# Reshaping a nanobody against a cupin domain

The target is a cupin type-2 domain-containing protein from a Clostridiales bacterium: MTEKTYQMKPAPEALQGHWADTILYRDDAAILHEFLPKGGEVPPHSVPHAVFIVILKGAVHVASGSLTYTRYPAGTVVEIPPGDIAGVRNEEDEIAEFFVFKAGA

The starting binder is a nanobody (VHH): QVQLQESGGGLVQAGGSLRLSCAASGNTSSILEMGWYRQAPGKEREFVAAIDRTGSTSYADSVKGRFTISRDNAKNTVYLQMNSLKPEDTAVYYCASFPQYYWGQGTQVTVSS

Predicted structure:
């Protein structure tokens, strides 16, 4: 067999704020599974890789390259260019669930 | 749980250099990246620099070419070498760890003109 598999951790029954599970983290790829309750924040920072935020449930507000946070609902994929400072917030009651992919090195 | 301890802050003249350290303890195997943020009085906390497990680094535009982040994996410690310091670099510098966000207590850096 040539495929590789990675196991996600079970989602927490109760969130104590931002929660993130690292599915894989390599030189050429990273995948994280994240939950963000109302008022939660992923503090702005940058990485030297393209980042894709894949929103599964709820909505998040993202600011990238600008000071303005924009709302993106479930079903959206948000791409952050390499080197751009980006932050993520959840300003709504529904817990946001999303994946973060880091592409390449 | 992760605990972060900063050190190395102080008073320095413009044009000078300072090296900050951040030692991590606790569940350090969960840490993928470590980095530095800073907050000046009356301003929002801003990103300064980060380094991941692979050694890849990133910097805010305002510090590129002047600041260097590095790590010592054996000591679970990251460093921020700050050169060509300016008065606008004056701030409390905070160490952070990712993807679960843990913060240090902060260390004051004051750059006099």
């Amino acid at each position: 067999m040539t495929e590789k598999t990675y196991q996600m951790k079970p989602a927490p029954e109760a969130l104590q704020g931002h929660w993130a599970d690292t599915i894989l983290y390599r030189d050429d790829a990273a995948i994280l599974h994240e939950f963000l309750p109302k008022g939660g924040e992923v503090p702005p920072h940058s990485v030297p890789h393209a980042v894709f935020i894949v929103i599964l449930k709820g909505a998040v507000h993202v600011a990238s390259g600008s000071l303005t946070y924009t709302r993106y609902p479930a079903g959206t994929v948000v791409e952050i260019p390499p080197g751009d400072i980006a932050g993520v917030r959840n300003e709504e009651d529904e817990i946001a669930e999303f994946f973060v992919f880091k592409a390449g090195a | 749980q992760v605990q972060l301890q900063e050190s190395g802050g102080g008073l320095v003249q413009a044009g000078g250099s300072l090296r900050l350290s951040c030692a991590a303890s606790g569940n350090t195997s969960s840490i993928l990246e470590m980095g530095w943020y800073r907050q000046a009085p009356g301003k929002e906390r801003e990103f300064v620099a980060a380094i991941d497990r692979t050694g890849s680094t990133s910097y805010a535009d305002s510090v590129k070419g002047r600041f260097t982040i590095s790590r010592d994996n054996a000591k679970n410690t990251v460093y921020l070498q700050m050169n060509s310091l300016k008065p606008e670099d004056t701030a409390v510098y905070y160490c952070a760890s990712f993807p679960q966000y843990y913060w240090g207590q902060g260390t004051q850096v004051t750059v006099s003109s």

The site includes the target's strand residues Ala20, Thr22, Tyr25 and Lys102, and a stretch running from Val42 into the loop from Pro43 to His49. The nanobody meets it with all three CDR loops and with framework residues Tyr37, Phe47 and Trp103. Numbering is sequential along each chain and follows no antibody scheme.

All structures and binding effects here come from a prediction model's assessment of the interface, and none is measured. Each candidate is compared with the parent sequence, meaning the best design up to that point.

## Contacts across the CDR loops

The first candidate combines E33D, S56R and Y101F. In CDR1, Glu33 hydrogen-bonds to the target's Tyr25 and forms a salt bridge with its Lys102. Ser56 in CDR2 only grazes target Pro48 and His49, while Tyr101 in CDR3 rests against target His18, Val42 and Pro43.

Predicted binding is improved, and this becomes the parent sequence. Asp33 keeps the salt bridge without the hydrogen bond, and Phe101 lies against target Pro43 and His45. Arg56 packs against Pro48 and His49 and hydrogen-bonds to the latter. Its longer reach may help, but the effects of the three changes cannot be separated.

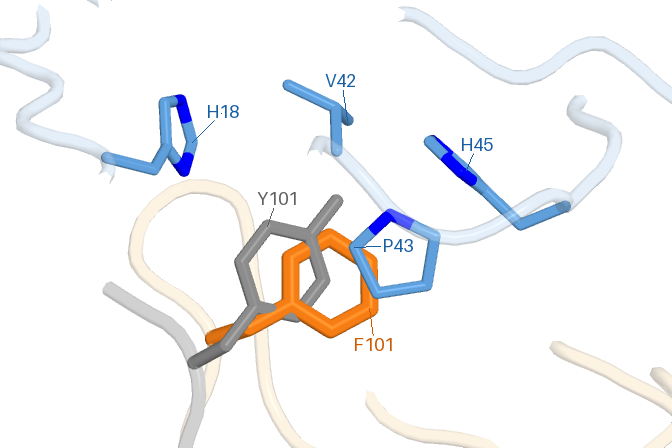
Y101F near target His18, Val42, Pro43 and His45, with the old side chain in gray, the new one in orange and target residues in blue. The close-ups each come from a single predicted structure, whose polar contacts are dashed; a bond that most other predictions lack is treated as absent in the text.

F98Q replaces a CDR3 ring that lies against the target's His45. The modelled interaction gets weaker. Gln98 still touches His45 and even hydrogen-bonds to it, but the binder's Phe101 loses that histidine and its Tyr37 stops packing against target Pro44. A flexible amide probably supports this cluster less well than a flat aromatic ring.

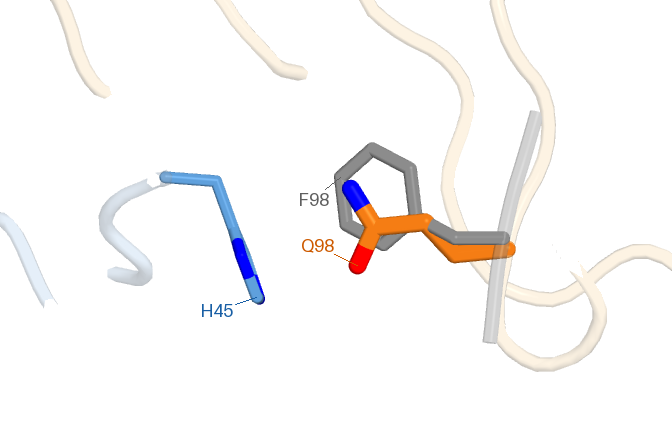
F98Q beside target His45.

Next come T54Q, S58K and F98A together. Thr54 is barely in contact with target Tyr25 and Asp27, and Phe98 sits on target His45. Ser58 hydrogen-bonds to target Ser46, including its backbone, and packs against Ser46 and Val47.

This candidate scores far below the parent sequence. The model cannot place it with confidence, so there are no new contacts to interpret. Losing both the serine hydroxyl and the aromatic ring is a plausible cause, though no single change can be blamed.

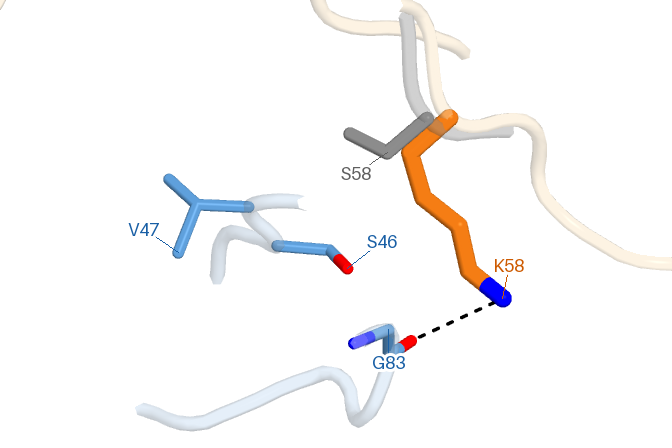
S58K with target Ser46, Val47 and Gly83.

L32F enlarges a binder leucine that packs against target Thr22 and Tyr25, and T57H replaces a threonine that just brushes target Pro48. Predicted binding is essentially unchanged, and the parent sequence stays. Phe32 touches the same residues as the leucine, and His57 remains peripheral. Extra bulk seems to add little when it finds no new partner.

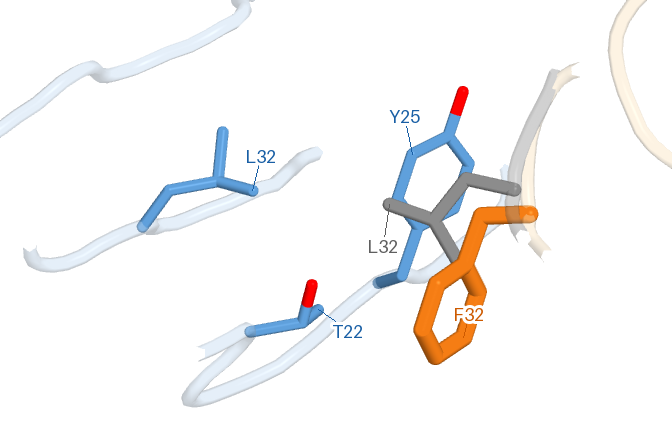
L32F on the binder, with target Thr22, Tyr25 and Leu32.

## The backbone at Ala20 and the loop at Ser46

Q100N shortens a CDR3 glutamine that hydrogen-bonds to the backbone of target His18 and Ala20. By the model, the result is more likely to bind, and it is carried forward. Asn100 gives up His18 but keeps the bond to Ala20 and now packs against that residue too. The shorter amide probably fits more snugly and has less flexibility to lose on binding.

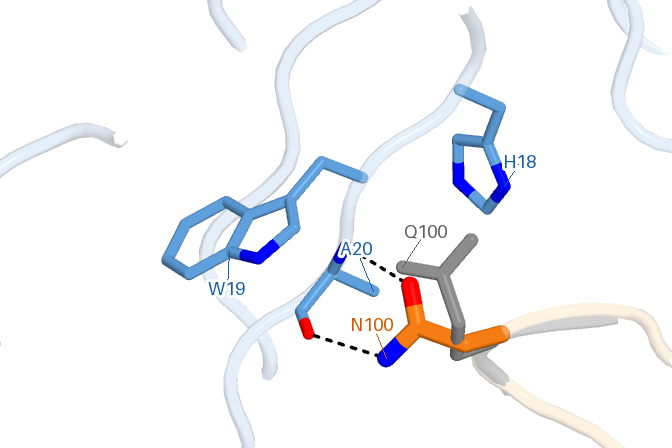
Q100N beside target His18, Trp19 and Ala20.

S58G removes the CDR2 side chain that hydrogen-bonds to target Ser46 and touches Val47. Predicted binding is reduced. Gly58 hardly reaches Ser46, and the hydrogen bonds are gone, which suggests that the small hydroxyl helps hold CDR2 against the target loop.

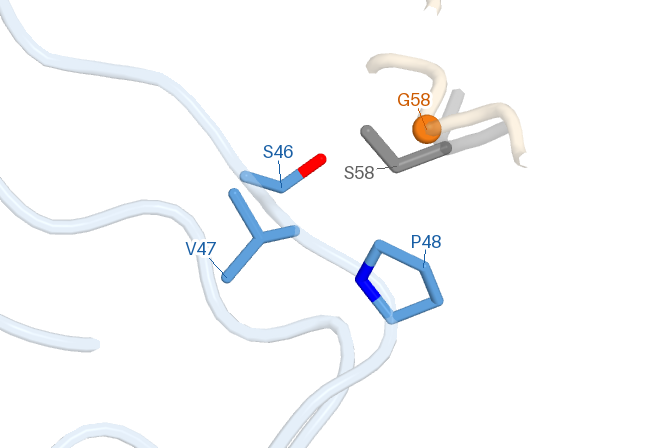
S58G with target Ser46, Val47 and Pro48.

S58Y puts a large ring in place of the same serine and its bonds to target Ser46. The modelled interaction gets much weaker. Tyr58 spreads over target Ser46, Val47, Pro48 and Gly83 and hydrogen-bonds to the Gly83 backbone. However, the bonds to Ser46 disappear, as do the binder's Asp33 salt bridge and the packing of its Arg56 against target His49. The ring may be too large to let the rest of the interface settle.

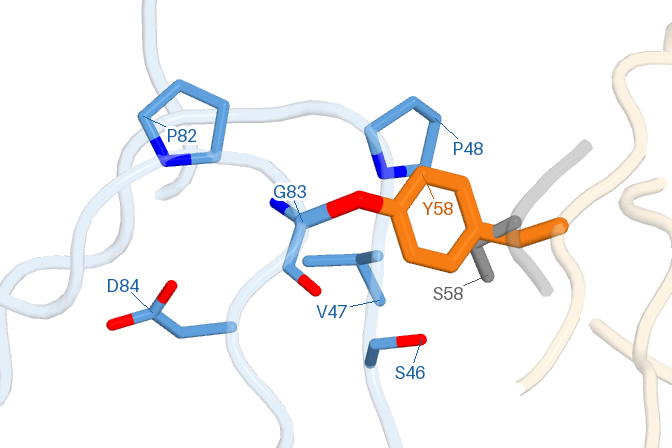
S58Y among target Ser46, Val47, Pro48, Pro82, Gly83 and Asp84.

## Around Thr22, Tyr25 and His45

L32N makes a polar residue of the binder leucine lying against target Thr22 and Tyr25. The candidate scores above the parent sequence and replaces it. Asn32 stays against Tyr25 and adds a hydrogen bond to Thr22. Asparagine is close to leucine in size, so the likely benefit is a polar partner for the threonine within much the same space.

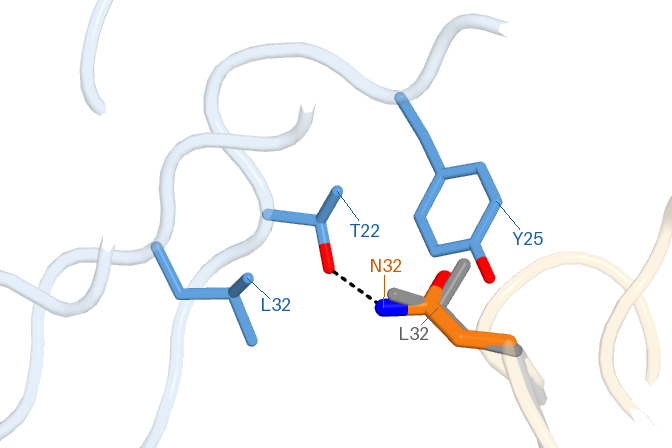
L32N on the binder, with target Thr22, Tyr25 and Leu32.

N32V then exchanges that amide, bonded to target Thr22 and resting on Tyr25, for a branched hydrocarbon. Predicted binding is sharply reduced. Val32 touches both residues, but its side chain cannot form a hydrogen bond. This supports a role for the amide, although valine's shorter reach and branching near the backbone may also contribute.

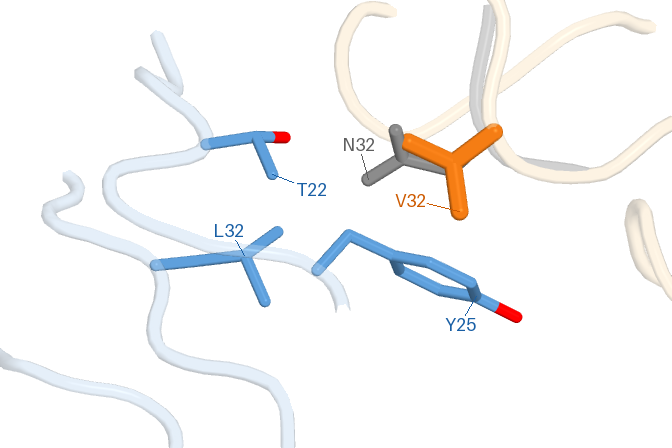
N32V with target Thr22, Tyr25 and Leu32.

F98V swaps the ring against target His45 for a smaller nonpolar side chain. The model rates this candidate less likely to bind. Val98 scarcely reaches the histidine, and a new hydrogen bond from binder Asp33 to target Tyr25 does not compensate. Taken with the glutamine result, this suggests that the ring's size and shape matter more than hydrophobicity alone.

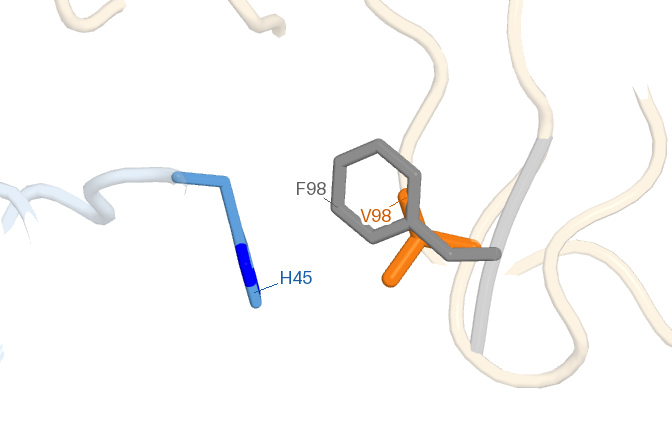
F98V beside target His45.

## Between Asp27 and His49

D33W, D52M and T57W arrive together. Asp33 holds the salt bridge to target Lys102, Asp52 lies at the edge of contact with target Tyr25 and His49, and Thr57 grazes target Pro48.

The candidate scores well below the parent sequence. Trp33 hydrogen-bonds to Tyr25 and packs against it, Val47 and Pro48 on the target. Met52 also meets Tyr25, while Trp57 stays marginal. The salt bridge is lost, and binder Phe47, Arg53 and Arg56 each give up a packing contact. Lost charge pairing and crowding are both plausible causes.

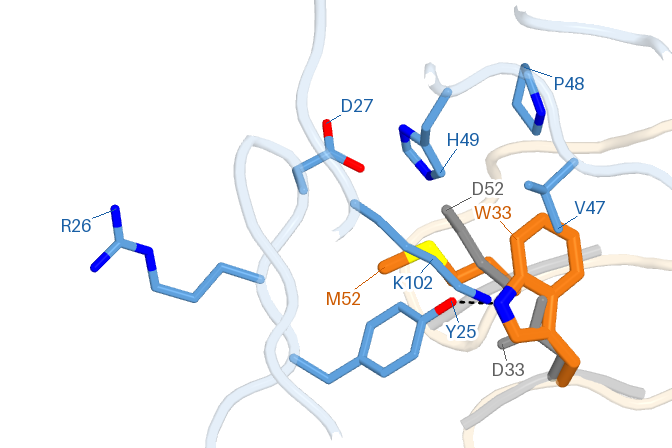
D33W and D52M with target Tyr25, Asp27, Val47, Pro48, His49 and Lys102.

The next pair is R56Y and T57I. By now Arg56 hydrogen-bonds to the backbone of target Asp27 and lies against Pro48 and His49, while Thr57 still only skims Pro48.

The modelled interaction gets stronger, making this the new parent sequence. Tyr56 retains the arginine's contacts and adds packing against Asp27, whereas Ile57 barely meets the target. Binder Asp52 and Thr54 close in on target Tyr25, with Asp52 forming a hydrogen bond, though Ser58 keeps only its backbone bond to target Ser46. CDR2 may be better seated overall, through either change or both.

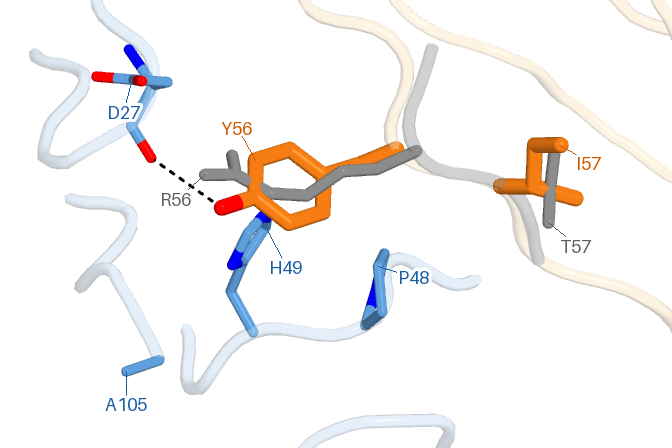
R56Y and T57I near target Asp27, Pro48, His49 and Ala105.

## CDR3 and its neighbours

N32L and F101Y restore two starting residues. Asn32 currently bonds to target Thr22 and touches Tyr25, and Phe101 rests on target Pro43.

Predicted binding falls steeply. Leu32 on the binder touches only Tyr25, and Tyr101 again meets target His18, Val42 and Pro43. Binder Asp52 and Thr54 lose hold of Tyr25, and a new salt bridge between binder Glu44 and target Arg89 does not make up the difference. The loss agrees with the earlier preference for Asn32, but the share due to Tyr101 is unknown.

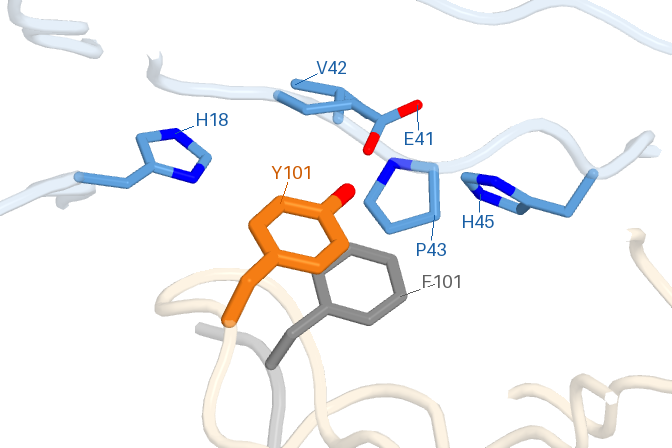
F101Y with target His18, Glu41, Val42, Pro43 and His45.

F98M and N100D alter the ring on target His45 and the amide that both bonds to and packs against target Ala20. This candidate is less likely to bind, by the model. Met98 still touches His45, and Asp100 keeps the backbone hydrogen bond but loses the packing. Either the missing ring or a new charge with no evident counter-charge could be responsible.

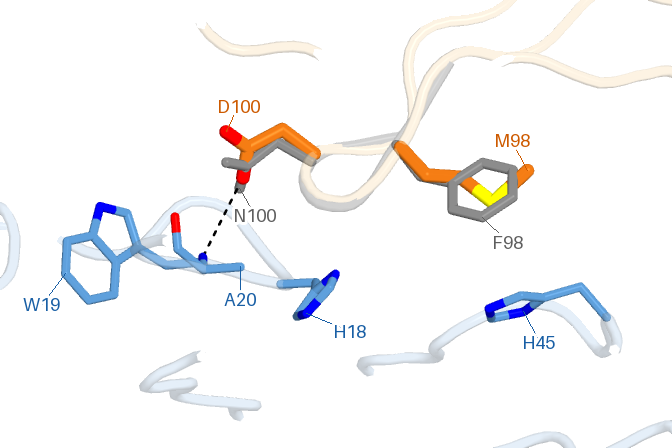
N100D and F98M with target His18, Trp19, Ala20 and His45.

P99I replaces a CDR3 proline nestled against the target's Ala20 and Leu32. The modelled interaction weakens greatly. Ile99 touches the same residues, and new hydrogen bonds appear elsewhere, but binder Asn100 no longer packs against Ala20 and binder Phe47 leaves target Ile85. Proline restricts the backbone, so it probably holds CDR3 in a shape that isoleucine does not.

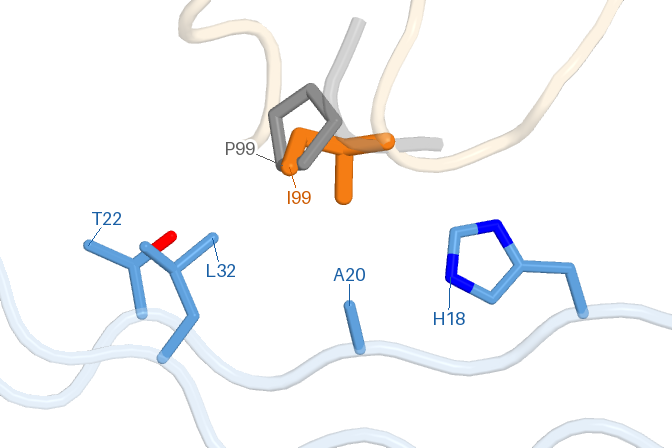
P99I with target His18, Ala20, Thr22 and Leu32.

## Beside Pro48 and Lys102

Y56D puts a small acid in place of the ring that bonds to the target's Asp27 backbone and packs against Asp27, Pro48 and His49. It scores about level with the parent sequence, which is retained. Asp56 loses Asp27 but keeps the other packing and hydrogen-bonds to His49, while binder Ser58 regains a bond to target Ser46. These exchanges seem to balance, so an aromatic ring does not appear essential here.

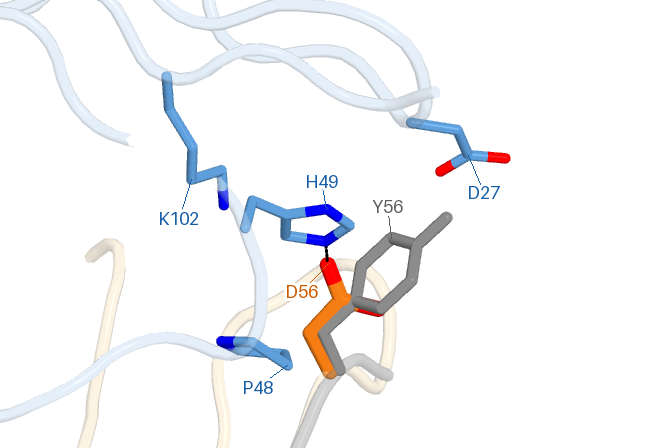
Y56D with target Asp27, Pro48, His49 and Lys102.

D33V, Y56I and N100F replace three polar anchors: the salt bridge to target Lys102 and the hydrogen bonds to the target backbone at Asp27 and Ala20. Predicted binding is greatly reduced. The nanobody adopts a different pose, with Val33 against target His45, Ile56 against Ile85, and Phe100 against Thr22 and Tyr25. Polar pairs have strict geometric requirements, so removing them together probably leaves less to fix the original orientation.

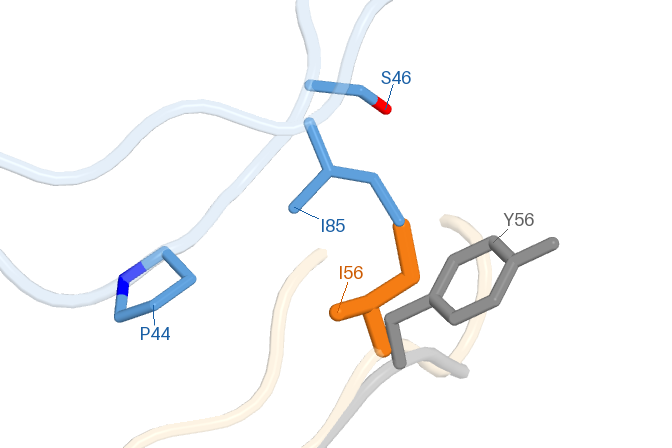
Y56I, with the old binder laid onto the new pose, near target Pro44, Ser46 and Ile85.

## What the target asks of a binder

The best design carries L32N, E33D, S56Y, T57I, Q100N and Y101F. It scores far above the starting nanobody, and its predicted interface is confident.

Its sequence is: QVQLQESGGGLVQAGGSLRLSCAASGNTSSINDMGWYRQAPGKEREFVAAIDRTGYISYADSVKGRFTISRDNAKNTVYLQMNSLKPEDTAVYYCASFPNFYWGQGTQVTVSS

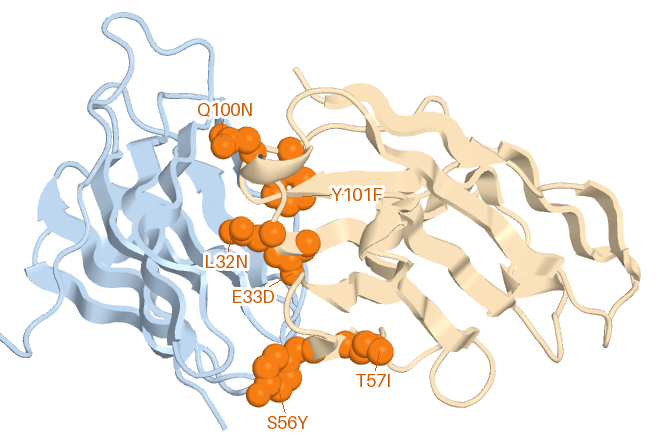
The final complex, with the target in pale blue, the binder in pale orange and side chains that differ from the start as orange spheres.

The predictions favor short polar side chains with specific partners: binder Asn32 for target Thr22, Ser58 for target Ser46, and Asn100 for the backbone of target Ala20. They also favor an acid at binder position 33 facing target Lys102. Every candidate that loses this salt bridge scores much lower, although each disturbs other contacts too.

In CDR3, the model prefers the ring of Phe98 against target His45 and the rigid Pro99 against target Ala20 and Leu32. Binder Tyr37, Phe101 and Trp103 gather around target Pro43, and binder Phe47 covers target His45 and Ile85, but none of these is tested alone. Binder position 56 accepts side chains as different as tyrosine and aspartate, both of which pack against target Pro48 and His49 and offer a hydrogen bond. Position 57 makes little direct contact.

The predictions argue against enlarging or removing the Ser58 side chain, replacing Phe98 or Pro99, and trading polar anchors for hydrophobic bulk. An added contact seems to help only when the surrounding interface stays well seated.